Designing a minibinder against an actinomycete DUF503 protein

The target is a DUF503 domain-containing protein from Actinomycetes, and the sequence used may represent one domain of it.

Target sequence: MWIGTLSLDLLLGDVHSLKEKRSVVRPIVAELRRRFALSVAETGHHDLHRRAEIGMAVVAADRAHCVEVLCSCEHLVAQRPDVEVLAARARYFSADDADDEPHAPGEPHAPGASAAVSVPPAGPANEEVDGG

The site centres on a β-strand of the target, with two helices nearby and a long C-terminal tail rich in proline, alanine and glycine. The binder has 78 residues.

Starting binder sequence: SIVEEVYTFYITHKGQKLTFQFIIDTKGKRVEKALNIYLENPKEDVDYSEILKVAEETFKKNGLDPEKAPIKFYEIHQ

All structures here are computed, and every statement about binding is a prediction drawn from the modelled interface, not a measurement. At the start, the binder's first strand runs antiparallel to target residues Val85 to Ser94, joined to them by backbone hydrogen bonds. Each design is compared with its parent, the best design up to that point.

Design 1. E5F+Y7L lowers predicted affinity sharply. In the parent, binder Glu5 forms a salt bridge with target Arg91, and binder Tyr7 lies against target Arg89. The substitutions remove a negative charge and an aromatic ring from beside these arginines. Either loss could matter, but the variant cannot be placed reliably on the target, so its contacts are unknown.

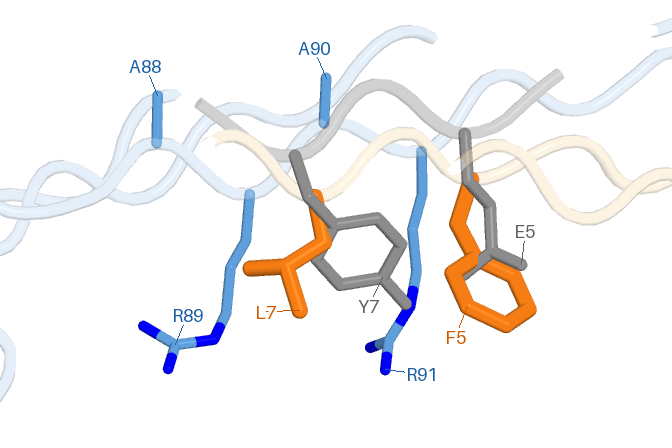
E5F+Y7L beside target Arg89 and Arg91, with old side chains in gray, new ones in orange and target residues in blue. Only one of the repeated predictions is pictured each time, with dashes for its possible hydrogen bonds; only those that persist from model to model count as bonds in the text.

Design 2. V3P+Q78M is expected to be a much weaker binder. The parent's Val3 touches target Trp2 and Ser94 and makes a backbone hydrogen bond to Tyr92, while its Gln78 bonds through the backbone to target Ala115. No dependable complex emerges for the variant. Proline lacks an amide hydrogen and fits poorly in strands, making it the likelier cause, though it is not tested alone.

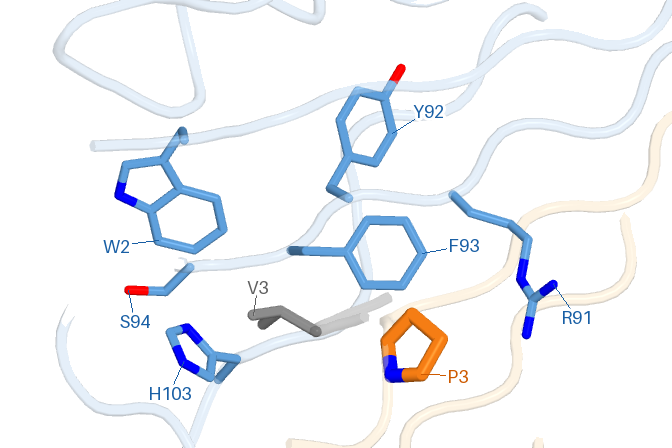
V3P near target Trp2, Tyr92 and Ser94.

Design 3. E5R+Q78L is predicted to be very harmful. Arginine puts a positive charge where binder Glu5 paired with target Arg91, so repulsion is plausible. The binding mode is again uncertain, and a contribution from replacing the binder's terminal Gln78 cannot be excluded.

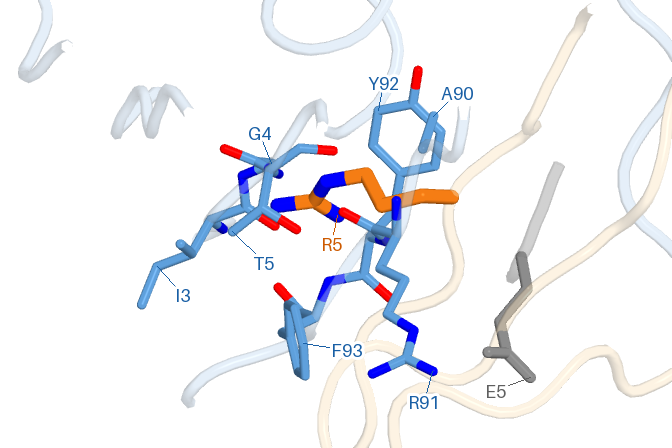
E5R near target Arg91, with the variant laid onto the earlier design's pose.

Design 4. With D25T, predicted affinity rises. Asp25, in the binder's second strand, touches target Pro105 and hydrogen-bonds to the backbone of Gly106, whereas threonine only grazes this part of the tail. The pose shifts, and binder Ser1 and Ile2 trade contacts with target Arg91, Phe93 and Ser94 for Asp100 and Glu101. Threonine suits β-strands better than aspartate and may steady the binder's sheet, but the contacts alone do not explain the gain. This design becomes the parent.

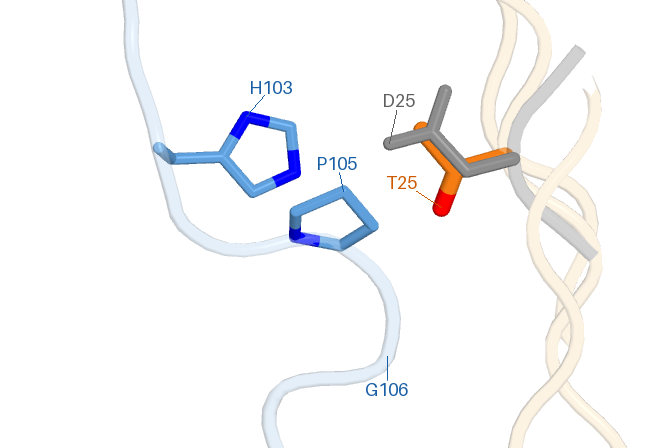
D25T near target His103, Pro105 and Gly106, with the old binder laid onto the new pose.

Design 5. V6I+Y7F is expected to give a stronger binder. The complex adopts a different pose, in which binder Ile6 keeps the backbone bond to target Ala90 but rests against Tyr92, where valine touched His109. Binder Phe7 meets target Arg89 as tyrosine did, so that contact needs no hydroxyl. Isoleucine's extra carbon may improve packing while preserving a strand-friendly branched shape, although neither substitution can be credited separately. Both are carried forward.

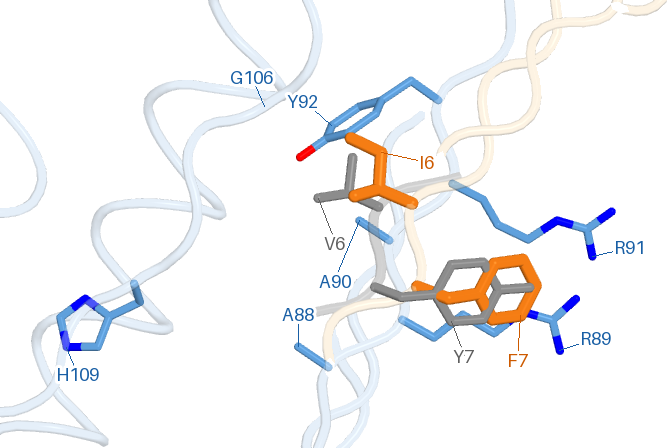
V6I+Y7F among target Arg89, Ala90, Tyr92 and His109.

Design 6. E40A+S49K is predicted to be helpful. Position 40 lies in the binder's third strand and position 49 in its helix, and neither has a lasting contact with the target before or after. The pose shifts and binder Ile2 leaves target Trp2, which does not account for the improvement. The binder's net charge becomes more positive, which might suit the acidic residues of the target's tail. The pair joins the parent.

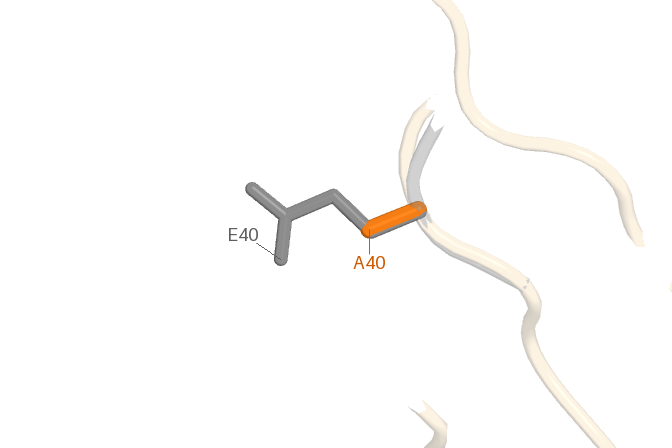
E40A, with the old binder laid onto the new pose and no target residue close enough to draw.

Design 7. E4K makes predicted affinity fall. Binder Glu4 forms a salt bridge with target Arg63, and lysine brings a like charge close to that arginine. The backbone bond to target Tyr92 survives, and in a different pose Lys4 pairs with target Glu107. This new salt bridge apparently fails to offset the unfavourable charge near Arg63.

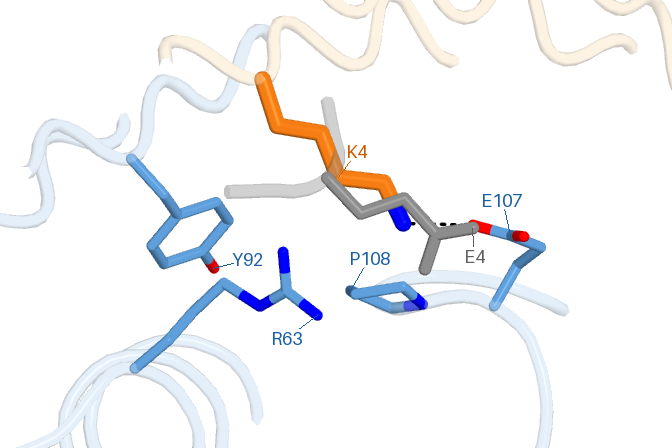
E4K with target Arg63, Tyr92 and Glu107.

Design 8. For T8I+Y10M, predicted affinity falls steeply. Binder Ile8 stays against target Ala88 but loses threonine's contact with Ser118. Binder Tyr10 hydrogen-bonds to target Glu74 and touches Val85, Leu86, Ser118 and Pro120; methionine keeps only the Val85 packing and adds Gly112. Both positions retain their backbone bonds, which suggests that strand pairing needs support from the side chains, though the two effects are not separated.

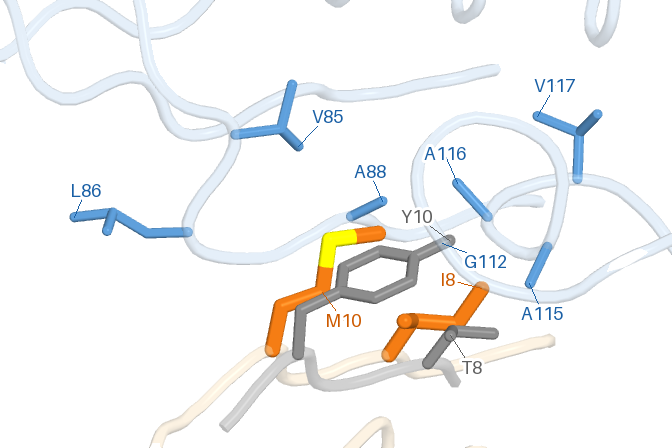
T8I+Y10M near target Val85, Leu86, Ala88 and Gly112.

Design 9. E4I+K29E is predicted to be harmless, with no clear gain. Binder Ile4 lies against target Arg63 in place of the salt bridge and keeps the backbone bond to Tyr92. Binder loop position 29 stays clear of the target, while binder Ile23 gains a contact with target Pro108. Unless K29E compensates, avoiding a positive charge at position 4 seems more important than forming the salt bridge. The parent is retained.

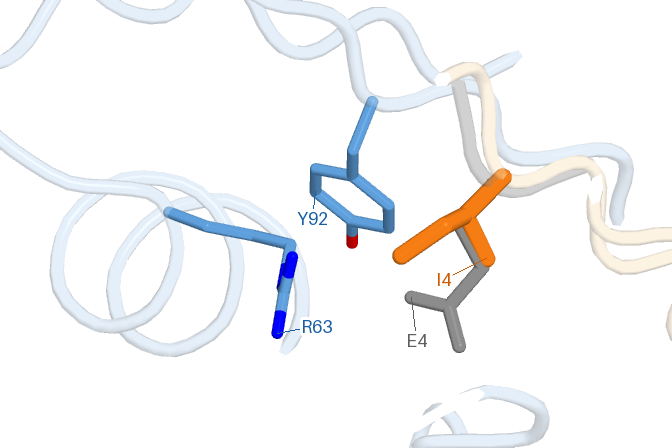
E4I beside target Arg63 and Tyr92, with the old binder laid onto the new pose.

Design 10. Y10W+K72R is expected to bind far more weakly. Binder Trp10 spreads over target Glu74 and Val85 through Ala88, but loses the hydrogen bond to Glu74 and the contacts with Ser118 and Pro120. In the binder's fourth strand, Lys72 forms a salt bridge with target Glu128 that arginine does not maintain, despite having the same charge. Either loss could contribute.

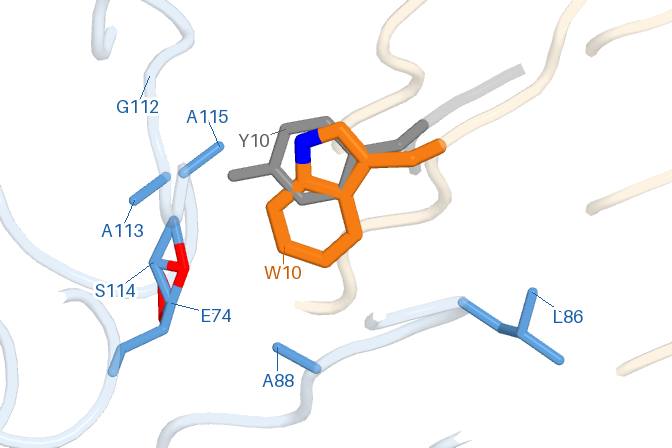
Y10W near target Glu74, Leu86 and Ala88.

Design 11. I6R+T8S is predicted to be harmful. Binder Arg6 gives up isoleucine's packing against target Tyr92 and Ala116, reaching instead to His109 and the backbone of Glu107. Binder Ser8, lacking threonine's methyl group, loses its packing with target Ala88 and Ser118. The backbone bonds persist, so the cost probably lies in lost packing or in replacing two β-branched residues that favour a strand.

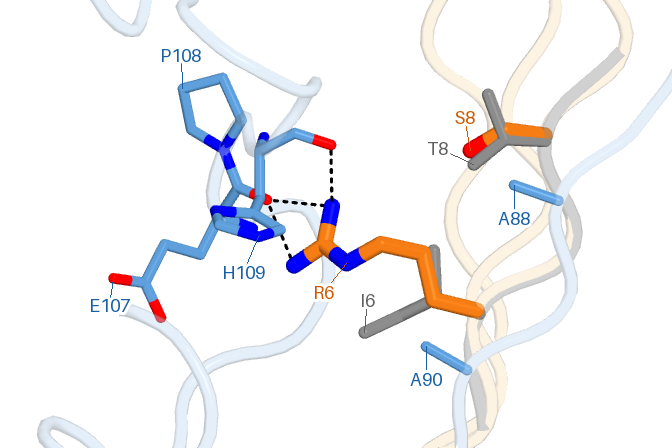
I6R+T8S near target Ala88, Ala90, Glu107 and His109, with the old binder laid onto the new pose.

Design 12. Predicted affinity falls with I24T. Neither side chain at this position in the binder's second strand engages the target steadily. The pose shifts and binder Tyr10 picks up target Pro111, but this offers no explanation. A smaller, polar residue may weaken the binder's own hydrophobic packing.

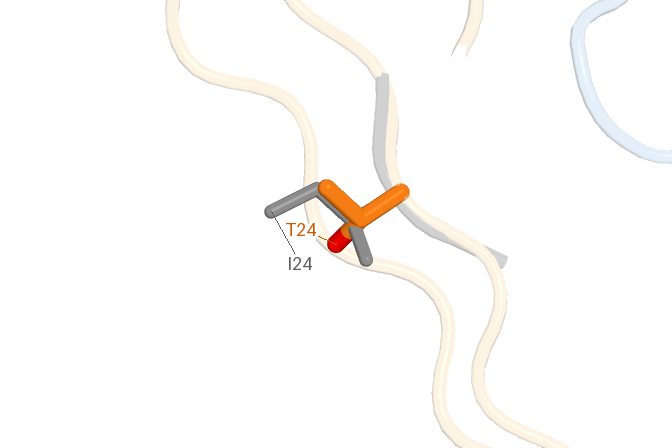
I24T, with the old binder laid onto the new pose and no target residue within drawing range.

Design 13. Y10R causes a large drop in predicted affinity. Binder Arg10 forms a salt bridge with target Glu74 and keeps the backbone bond to Leu86, but all of tyrosine's packing against Val85, Leu86, Ser118 and Pro120 disappears. As the only substitution here, it shows that position 10 matters in itself, and suggests that a complementary charge cannot replace the ring.

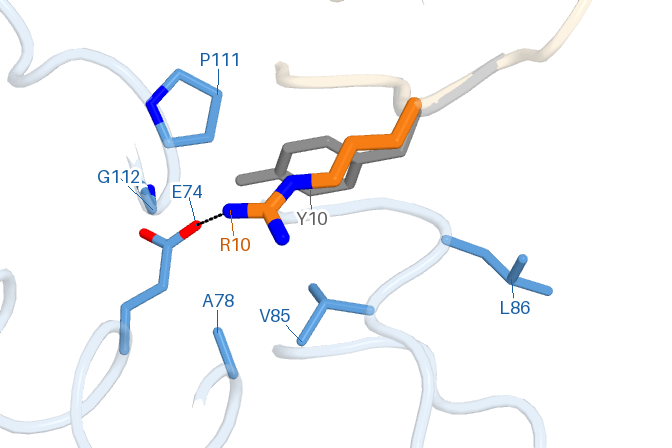
Y10R near target Glu74, Val85 and Leu86, with the old binder laid onto the new pose.

Design 14. E4K+K29R is expected to be a far weaker binder. As in design 7, binder Lys4 replaces the salt bridge to target Arg63 with a close like charge and pairs with Glu107. Binder Val3 also loses its contact with target Arg91. The fall exceeds that of E4K alone, which implicates K29R, yet position 29 has no stable target contact to explain the difference.

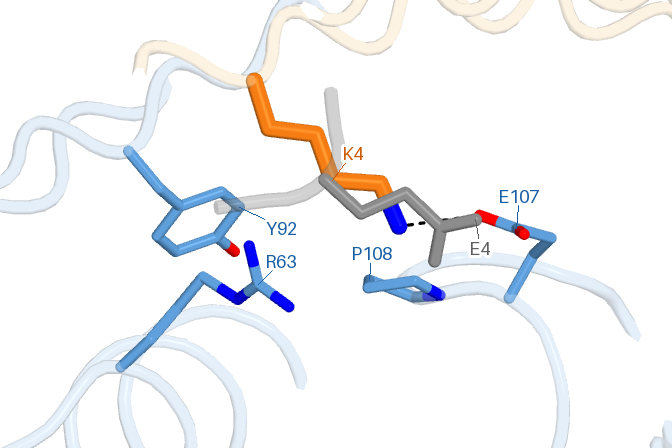
E4K with target Arg63, Tyr92 and Glu107.

Design 15. I2V+E75V lowers predicted affinity. Binder Ile2 only brushes target Tyr92 to Ser94, and valine settles against Asp99 instead. Binder Glu75, in the fourth strand, skims the target's tail around Asn126, a contact that valine lacks. These interactions are marginal, so the cause may be indirect: the pose shifts, and binder Val3 again leaves target Arg91.

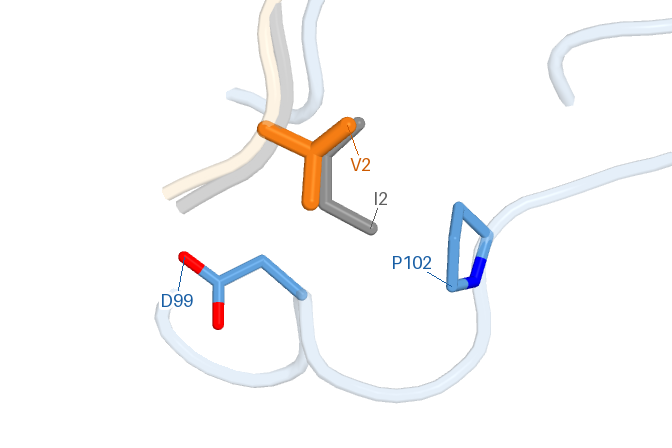
I2V near target Asp99 and Pro102, with the old binder laid onto the new pose.

Design 16. Y10I is predicted to be strongly harmful. Binder Ile10 keeps the backbone bond and the packing against target Val85 and Leu86, but cannot hydrogen-bond to Glu74 and no longer reaches Ser118 or Pro120. Hydrophobicity alone thus appears insufficient. Methionine, tryptophan, arginine and isoleucine all lose those two tail contacts, which suggests that tyrosine succeeds by combining a well-fitted ring with a hydroxyl for Glu74.

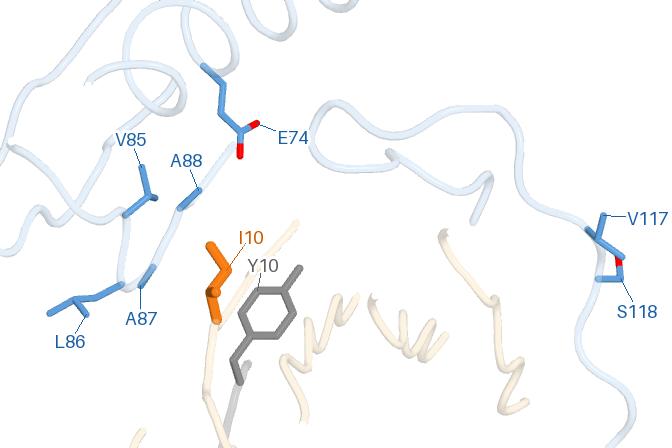
Y10I near target Glu74, Val85, Leu86 and Ser118.

Design 17. Y48Q leaves predicted affinity essentially unchanged. Tyr48, in the binder's helix, rests against target Val129, whereas glutamine makes only a glancing contact with Glu127. This peripheral tyrosine seems to contribute little, unlike Tyr10. With no gain, the parent stays.

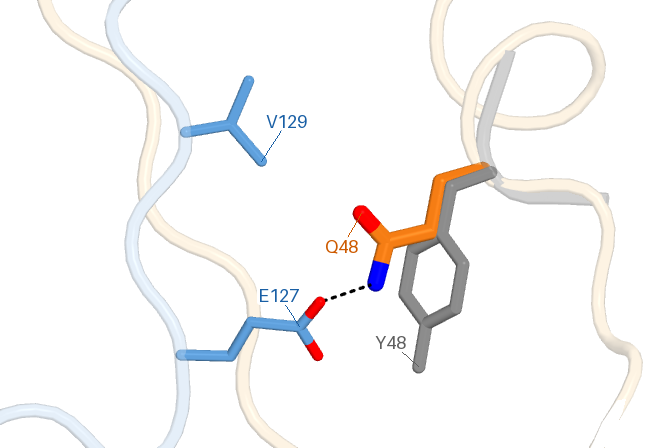
Y48Q near target Glu127 and Val129, with the old binder laid onto the new pose.

Design 18. With E5F+K29R, predicted affinity falls greatly. Binder Phe5 still lies against target Arg91 but cannot form glutamate's salt bridge, and binder Arg29 remains out of steady contact. Every design that replaces Glu5 fares badly, consistent with a need for an acid opposite Arg91. Each carries a second substitution, however, and K29R is already suspect from design 14.

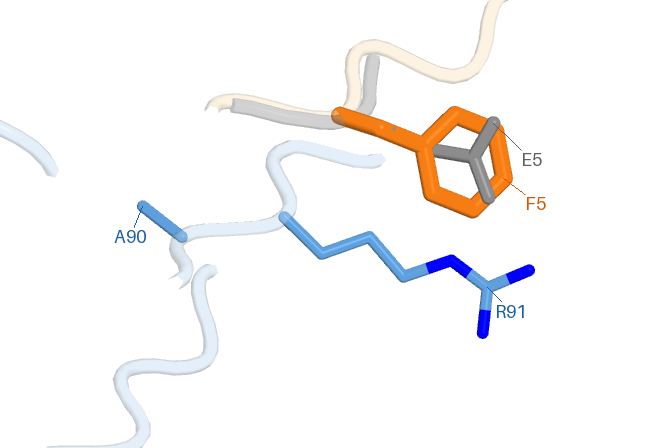
E5F beside target Ala90 and Arg91, with the old binder laid onto the new pose.

The best design overall is design 6, which carries V6I+Y7F+D25T+E40A+S49K. Its interface is modelled with confidence, and it is expected to be a much stronger binder than the starting sequence.

Final binder sequence: SIVEEIFTFYITHKGQKLTFQFIITTKGKRVEKALNIYLANPKEDVDYKEILKVAEETFKKNGLDPEKAPIKFYEIHQ

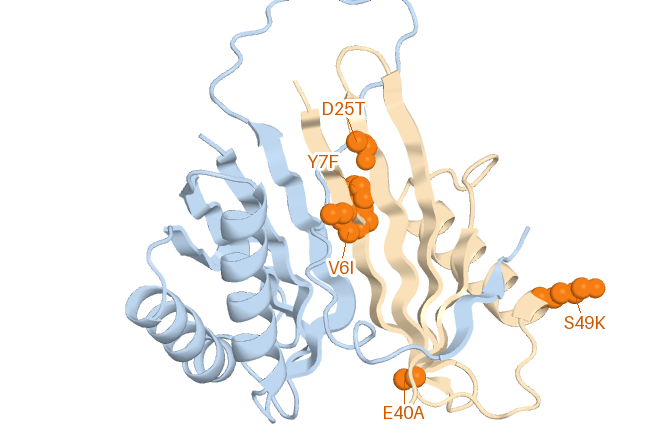
The whole final complex, with the target in pale blue, the binder in pale orange and side chains that differ from the start as orange spheres.

For this target, the predictions favour a binder strand whose positions 4, 6, 8 and 10 pair through the backbone with target Tyr92, Ala90, Ala88 and Leu86. The clearest side-chain preference is tyrosine at position 10, bonding to target Glu74 and packing between strand and tail. Evidence from paired substitutions supports glutamate at 5 opposite target Arg91, isoleucine at 6, an aromatic ring at 7 against target Arg89, and threonine at 8. Position 4, facing target Arg63, accepts glutamate and apparently isoleucine. Binder Lys72 and Phe73 hold the end of the target's tail at Glu128 and Val129, and beyond the main contacts the predictions favour Thr25 and the pair Ala40 and Lys49. They argue against replacing Tyr10, placing a positive charge at 4 or putting threonine at 24 and, less certainly, against arginine at 5 or 29 and proline in the pairing strand.